# Designing a minibinder against a flavoprotein domain

The target is a flavoprotein domain-containing protein from the PVC group of bacteria.

Target sequence: MPDQPKIVVGVTGSIAAYKAPELVRLLQKQGWDPWVVMTACATQYVGVLPLRALTKHPVPAGTFADAPPDTYSHLELSAGAAAMVVAPCSAQTLARLAWGFADDMLSATALALEAPLLVAPAMNSRMWRHLAVQENVERLRRRGVRIIPPGSGELACGEQGPGRLADLRDIVRAVQDAMAGT

Starting binder sequence: GLEDLSEEEVRRMTFENSADKLRFAIRRAEALGHENDPRIIEILREALAEELEEMAAEEEAAGQ

Here is the predicted structure of the unmutated complex.
């Protein structure tokens, strides 16, 4: 039997990061093998230990200088990945990805990736609508990065409009489509 | 107690197998209680149950 497809899951600093454990489980239930990488900011919203316990792999978090024991290099993380999905993807991470920065483990992994990259943005709706954010999104889109559009509705701040993390099942479907080339 | 361990101390811990890691994660989440999303404990318990089923199946196949 072939091995389960490797999916790199990037978790960034957003209140929606608490949804990452559920996303990991949904990916596992698809028969896929999630490998999680977190930004330093993401650890303020969801614990490393729950994600480390759910995956079969170490969970790098933060910068290269703060790499924990048994952490992978960005080359090891990207190697053999069938896809990488960044969910939630903060405005800061959109900017890093759009401009090819590799100054933390997540962004370096994405830059070394030879498979489809997907991002599911999550932020306040005013930030989502800001021209700087939209320019970064368009730059990624032109590069072939798949944007899983944020949902609409009431946000955690009480504001209405697009900016909430897409439904997790829509994220899983987008990853499946990317792996299939559709 | 478990709630007093720093994140750095937890990151350095090693576990013999995935089930022990899941058990520890559940116990720590329970100790942190009012600071955790209750859905995380449910998710971890489901994952532990599946892991135990997989271990039992592997043990049976290996020579039982």

The binder has 64 residues and three helices. Below, residues belong to the binder unless marked as the target's.

Helix 1 and the following loop hold the target's Arg52 through backbone hydrogen bonds from Val10, Arg11 and Met13. Val10 joins Phe24, Ala25 and Arg28 of helix 2 around the target's Leu49, while Lys21 and Leu22 rest on the target's Ala53. On helix 3, Ile40, Ile43 and Leu44 cover a nonpolar patch formed by the target's Pro21, Pro50 and Leu54. Beside them, Arg39, Glu46 and Glu50 form salt bridges with the target's Glu22, Arg25 and Lys29.

All structures and binding outcomes here are predictions, with no measured affinities behind them. Each mutant is built on and compared with the reference, the best design so far, which is initially the starting binder.

## Phenylalanine 24 to isoleucine, arginine 39 to lysine, glutamate 46 to aspartate

Predicted binding is essentially unchanged. Lys39 still pairs with the target's Glu22, and Asp46 with the target's Arg25 and Lys29, so both charges survive shortening. Ile24 only grazes the target's Leu49, but Phe15 now leans on that leucine and may compensate. The reference stays.

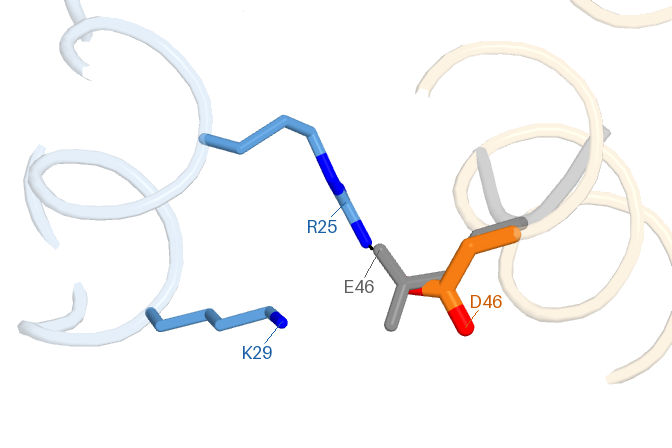
Glutamate 46 to aspartate near the target's Arg25 and Lys29, with the old side chain gray, the new one orange and target residues blue. Only one of the repeated predictions is pictured each time, with dashes for its possible hydrogen bonds; some don't hold up in repeat predictions, and the text doesn't count them.

## Threonine 14 to valine, lysine 21 to alanine, glutamate 50 to lysine

This mutant ranks far lower, and its pose shifts. Ala21 still touches the target's Ala53 but loses the lysine's packing and hydrogen bond with the target's Arg52, which Val14 merely brushes. Lys50 puts a positive charge beside the target's Arg25, where there was a salt bridge. Repulsion and lost contact plausibly both contribute.

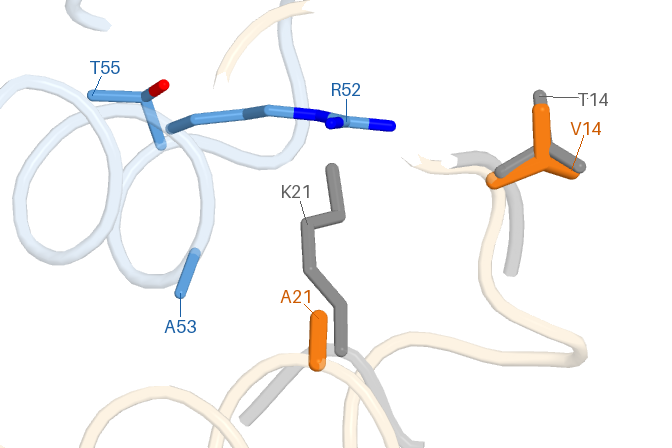
Lysine 21 to alanine and threonine 14 to valine, with the target's Arg52, Ala53 and Thr55.

## Arginine 12 to lysine, asparagine 36 to histidine

The model finds this mutant about as likely to bind as the reference, and it is not kept. Neither position holds a steady contact with the target before or after, which fits the neutral result.

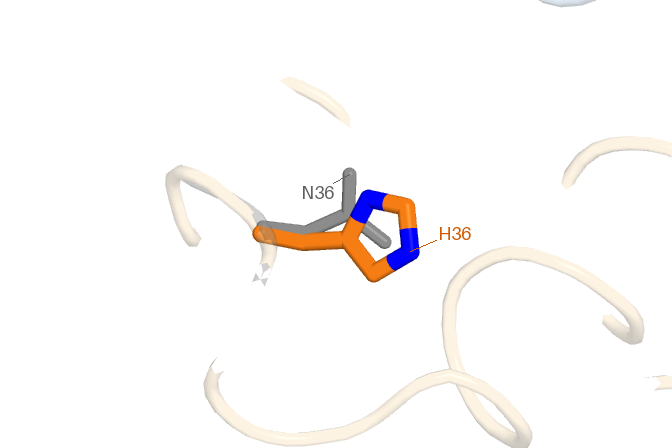
Asparagine 36 to histidine, with no target residue near enough to draw.

## Arginine 11 to serine, asparagine 36 to histidine

The predicted effect is neutral, leaving the reference in place. Ser11 retains only a faint contact with the target's Arg52 in place of the backbone hydrogen bond, and His36 just reaches the target's Tyr45. That hydrogen bond appears dispensable, perhaps because neighboring residues also hold the same arginine.

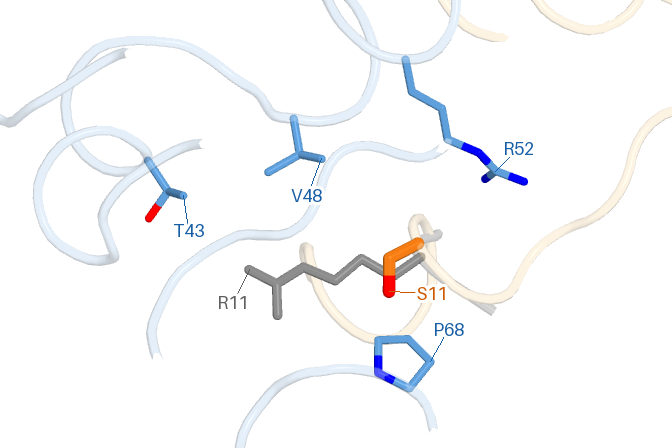
Arginine 11 to serine, with the target's Thr43, Val48, Arg52 and Pro68.

## Leucine 22 to asparagine, leucine 44 to alanine

These mutations are expected to reduce affinity sharply, and no reliable bound arrangement emerges. In the reference, Leu22 lies against the target's Ala53 and Leu44 against the target's Leu54. Making one polar and truncating the other probably removes hydrophobic packing, and may also loosen the binder's own core.

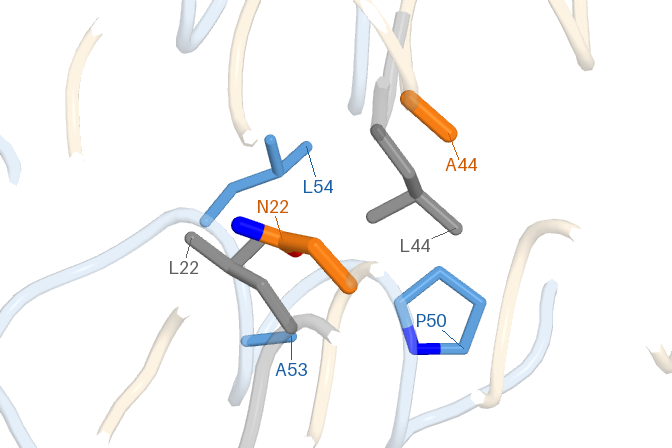
Leucine 44 to alanine and leucine 22 to asparagine, laid onto the reference pose beside the target's Pro50, Ala53 and Leu54.

## Lysine 21 to tryptophan, leucine 22 to tyrosine, alanine 25 to leucine

By the model, this mutant is much less likely to bind, and its placement is uncertain. The original residues fit against the target's Leu49, Arg52 and Ala53. All three replacements are bulkier, so crowding is a reasonable inference, though no single one can be blamed.

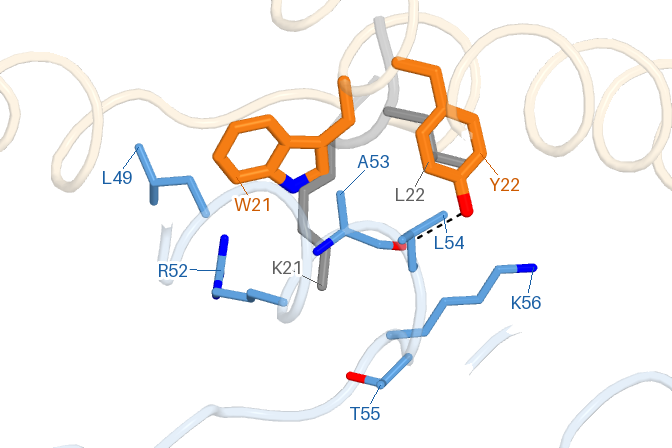
Lysine 21 to tryptophan and leucine 22 to tyrosine, with the target's Leu49 and Arg52 through Lys56.

## Alanine 25 to glycine, arginine 28 to glutamate

Predicted binding is greatly reduced, with no dependable pose. Both original residues pack against the target's Leu49. Glycine removes a methyl group and tends to destabilize helices, while glutamate brings a shorter, charged side chain toward a nonpolar surface. Either could explain the loss.

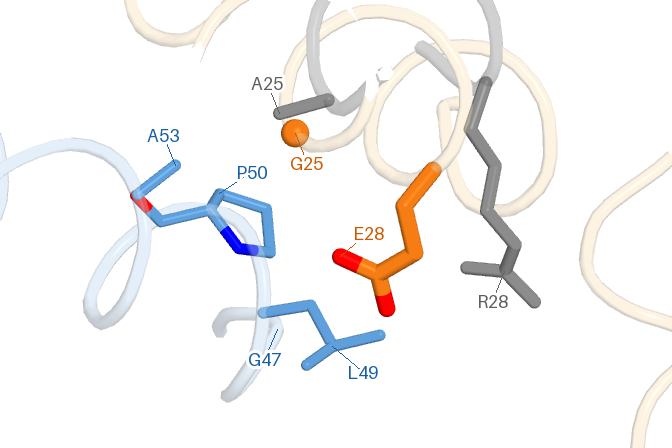
Arginine 28 to glutamate and alanine 25 to glycine, with the target's Gly47, Leu49, Pro50 and Ala53.

## Arginine 12 to aspartate, arginine 39 to phenylalanine, isoleucine 40 to valine

The mutant ranks about level with the reference, which stays. Phe39 gives up the salt bridge to the target's Glu22 and settles against the target's Tyr18, possibly an even trade. Val40 still covers the target's Pro21 and Pro50. Asp12, like the arginine, makes no steady contact, while Arg11 picks up the target's Pro68.

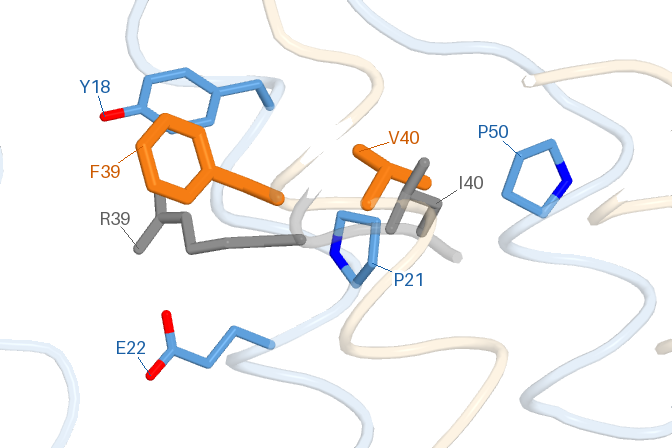
Isoleucine 40 to valine and arginine 39 to phenylalanine, with the target's Tyr18, Pro21, Glu22 and Pro50.

## Arginine 28 to tryptophan, alanine 47 to tyrosine

The predicted effect is strongly negative, and the model cannot place the binder with confidence. In the reference, Arg28 lies on the target's Leu49 and Ala47 on the target's Arg25. An alanine in direct contact usually leaves little spare room, so tyrosine may push the surfaces apart. The rigid tryptophan could also interfere.

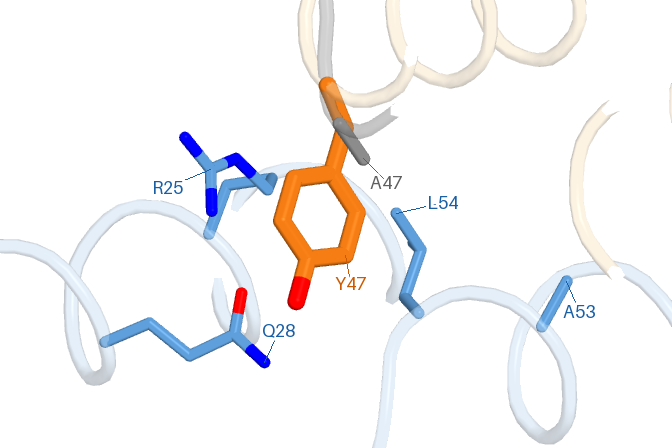
Alanine 47 to tyrosine, with the target's Arg25, Gln28, Ala53 and Leu54.

## Valine 10 to leucine, leucine 44 to aspartate, glutamate 50 to aspartate

Affinity is expected to fall steeply, and no convincing complex forms. Aspartate at 44 would bury a charge against the target's Leu54, making this another poor result in which Leu44 is replaced. However, the other mutations could also disturb Val10's fit on the target's Leu49 and Glu50's bridge to the target's Arg25.

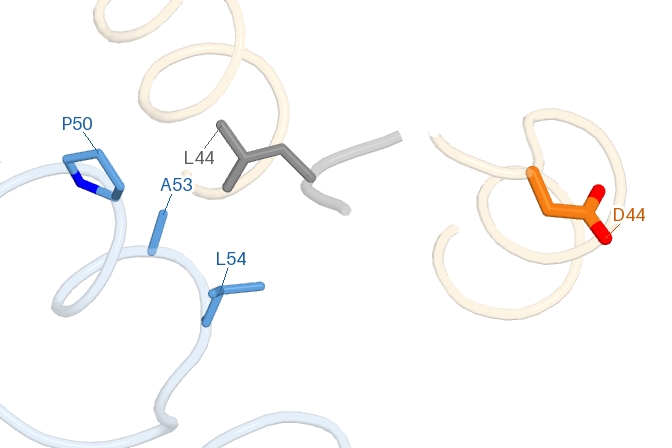
Leucine 44 to aspartate, laid onto the reference pose beside the target's Pro50, Ala53 and Leu54.

## Phenylalanine 24 to tyrosine, glutamate 46 to methionine

This pair ranks lower. Tyr24 preserves the ring's contact with the target's Leu49, and Arg11 gains one with the target's Val48. Uncharged Met46, however, loses the bridges to the target's Arg25 and Lys29. Since aspartate is tolerated here, the missing charge is the likelier cause, though the tyrosine hydroxyl is not tested alone.

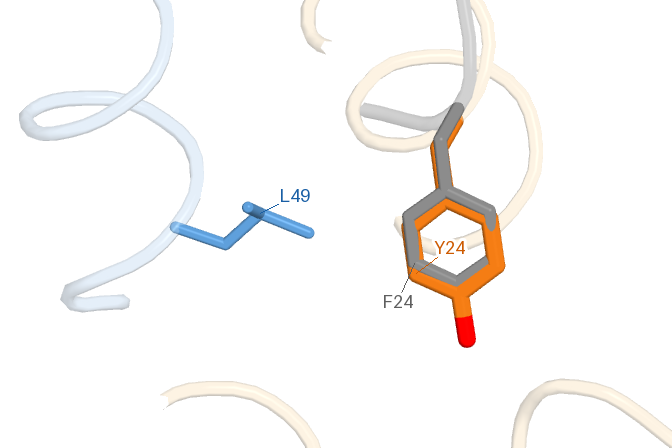
Phenylalanine 24 to tyrosine beside the target's Leu49.

## Serine 18 to proline, lysine 21 to glutamate, asparagine 36 to histidine

Predicted binding is improved, and this mutant becomes the reference. Glu21 forms a salt bridge with the target's Arg52, where lysine had offered a backbone hydrogen bond but a like charge. It also packs on the target's Leu49 and Ala53, while Arg28 loses its contact with that leucine. Pro18 rests against the target's Lys56, where serine had no steady contact.

His36 makes no lasting contact and appears in two earlier neutral mutants. The gain therefore probably comes from Glu21, Pro18 or both.

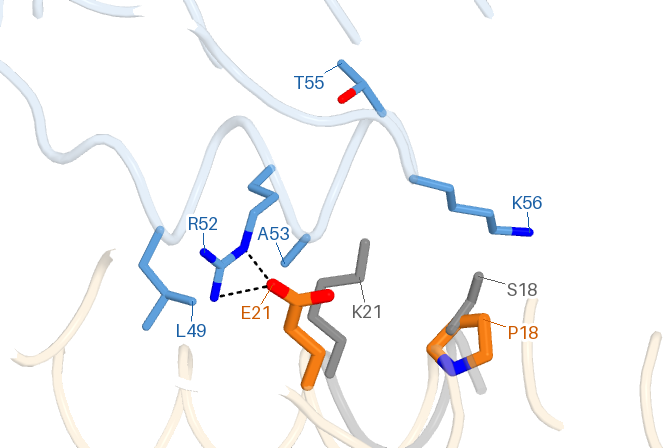
Lysine 21 to glutamate and serine 18 to proline, with the target's Leu49, Arg52, Ala53, Thr55 and Lys56.

## Arginine 39 to leucine, glutamate 46 to asparagine, glutamate 51 to lysine

Against the new reference, this mutant ranks far lower and adopts a different pose. Arg39 no longer pairs with the target's Glu22, and its replacement only skims the target's Arg25. Asn46 loses the bridges to the target's Arg25 and Lys29, and Lys51 loses the one Glu51 makes with the target's Lys56. Removing so much charge pairing together probably costs helix 3 its alignment.

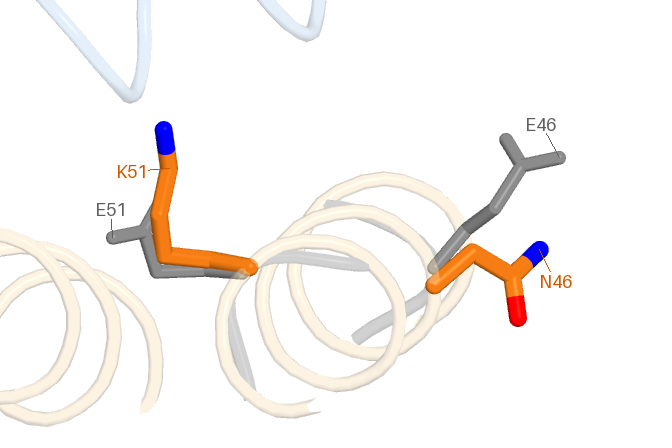
Glutamate 46 to asparagine and glutamate 51 to lysine, with the old binder laid onto the new pose and no target residue near enough to draw.

## Arginine 23 to glutamate, aspartate 37 to serine

These mutations are expected to enhance affinity, and both carry forward into the new reference. The contacts do not explain the gain. Position 23 has no steady target contact either way, Ser37 loses the aspartate's packing on the target's Tyr18, and Glu46 loses its bridge to the target's Arg25. A more negative binder might suit this largely basic site, but that is conjecture.

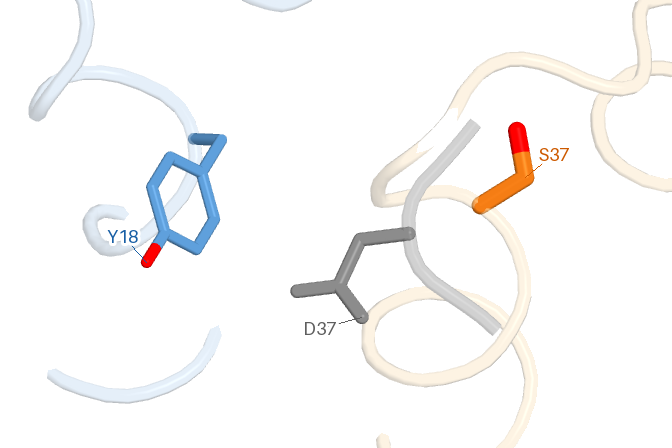
Aspartate 37 to serine near the target's Tyr18.

## Glutamate 7 to tyrosine, phenylalanine 24 to alanine, arginine 39 to lysine

The predicted effect is negative. Glu7 only grazes the target's Gly47 and Val48, whereas Tyr7 packs on the target's Pro60, Ala61 and Pro68 and hydrogen bonds to the target's Thr71. Val10 and Arg11 rearrange their contacts, and Lys39 keeps the bridge to the target's Glu22.

Meanwhile, Ala24 scarcely reaches the target's Leu49, and Ile40 slips off the target's Pro50. New contacts at the edge apparently fail to offset weaker central packing.

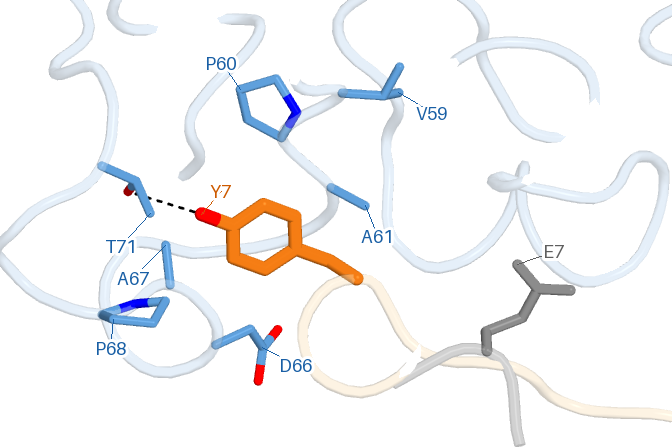
Glutamate 7 to tyrosine, with the old binder laid onto the new pose near the target's Pro60, Ala61, Pro68 and Thr71.

## Phenylalanine 15 to leucine, leucine 22 to methionine, phenylalanine 24 to serine

The model considers this mutant far less likely to bind. Leu15 packs on the target's Arg52 and Lys56, replacing light phenylalanine contacts with the target's Leu49 and Arg52, and Met22 keeps the target's Ala53. But Ser24 and Glu21 both lose the target's Leu49, and Arg11 loses the target's Val48. Uncovering that leucine is a plausible cause.

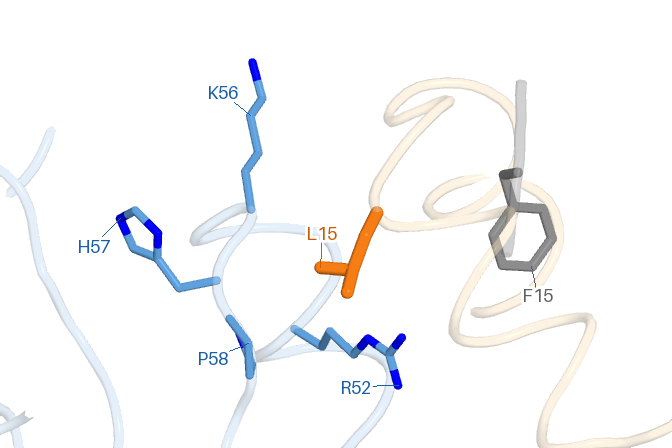
Phenylalanine 15 to leucine, with the old binder laid onto the new pose near the target's Arg52, Lys56, His57 and Pro58.

## The resulting design

The best design carries serine 18 to proline, lysine 21 to glutamate, arginine 23 to glutamate, asparagine 36 to histidine and aspartate 37 to serine. It ranks far higher than the start, with a confidently predicted interface.

Final binder sequence: GLEDLSEEEVRRMTFENPADELEFAIRRAEALGHEHSPRIIEILREALAEELEEMAAEEEAAGQ

In this model, His36 rests on the target's Tyr18, and Glu51 and Glu54 both pair with the target's Lys56.

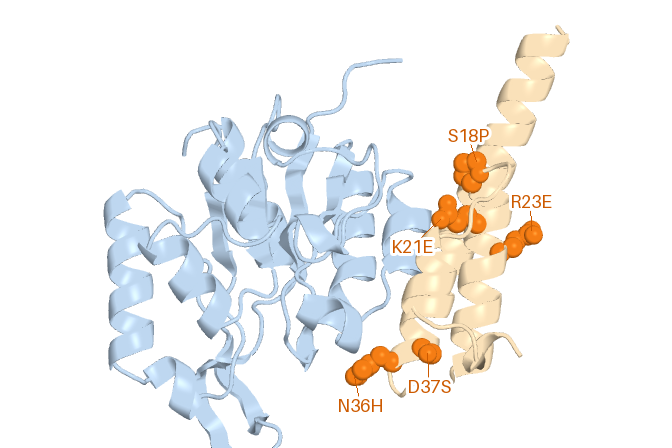
The whole final complex, with the target pale blue, the binder pale orange and side chains that differ from the start as orange spheres.

## What this target wants from a binder

The predictions favor a closely fitted nonpolar center. Val10, Phe24 and Ala25 surround the target's Leu49, Leu22 meets the target's Ala53, and Ile40, Ile43 and Leu44 cover the target's Pro21, Pro50 and Leu54. Position 24 appears to need a large hydrophobic side chain, while position 40 tolerates valine.

Around this center, the predictions favor acidic residues facing the target's basic ones: Glu21 for its Arg52, Glu50 for its Arg25, and Glu51 and Glu54 for its Lys56. An acid at 46 also seems preferable, although it has no steady contact in the final model. Proline suits position 18, and position 39 accepts a positive charge or an aromatic ring.

Because the mutations come in groups, the cautions are inferences. The predictions argue against bulk at 25 and 47, small or polar replacements at 22, 24 and 44, and positive charges at 50 and 51.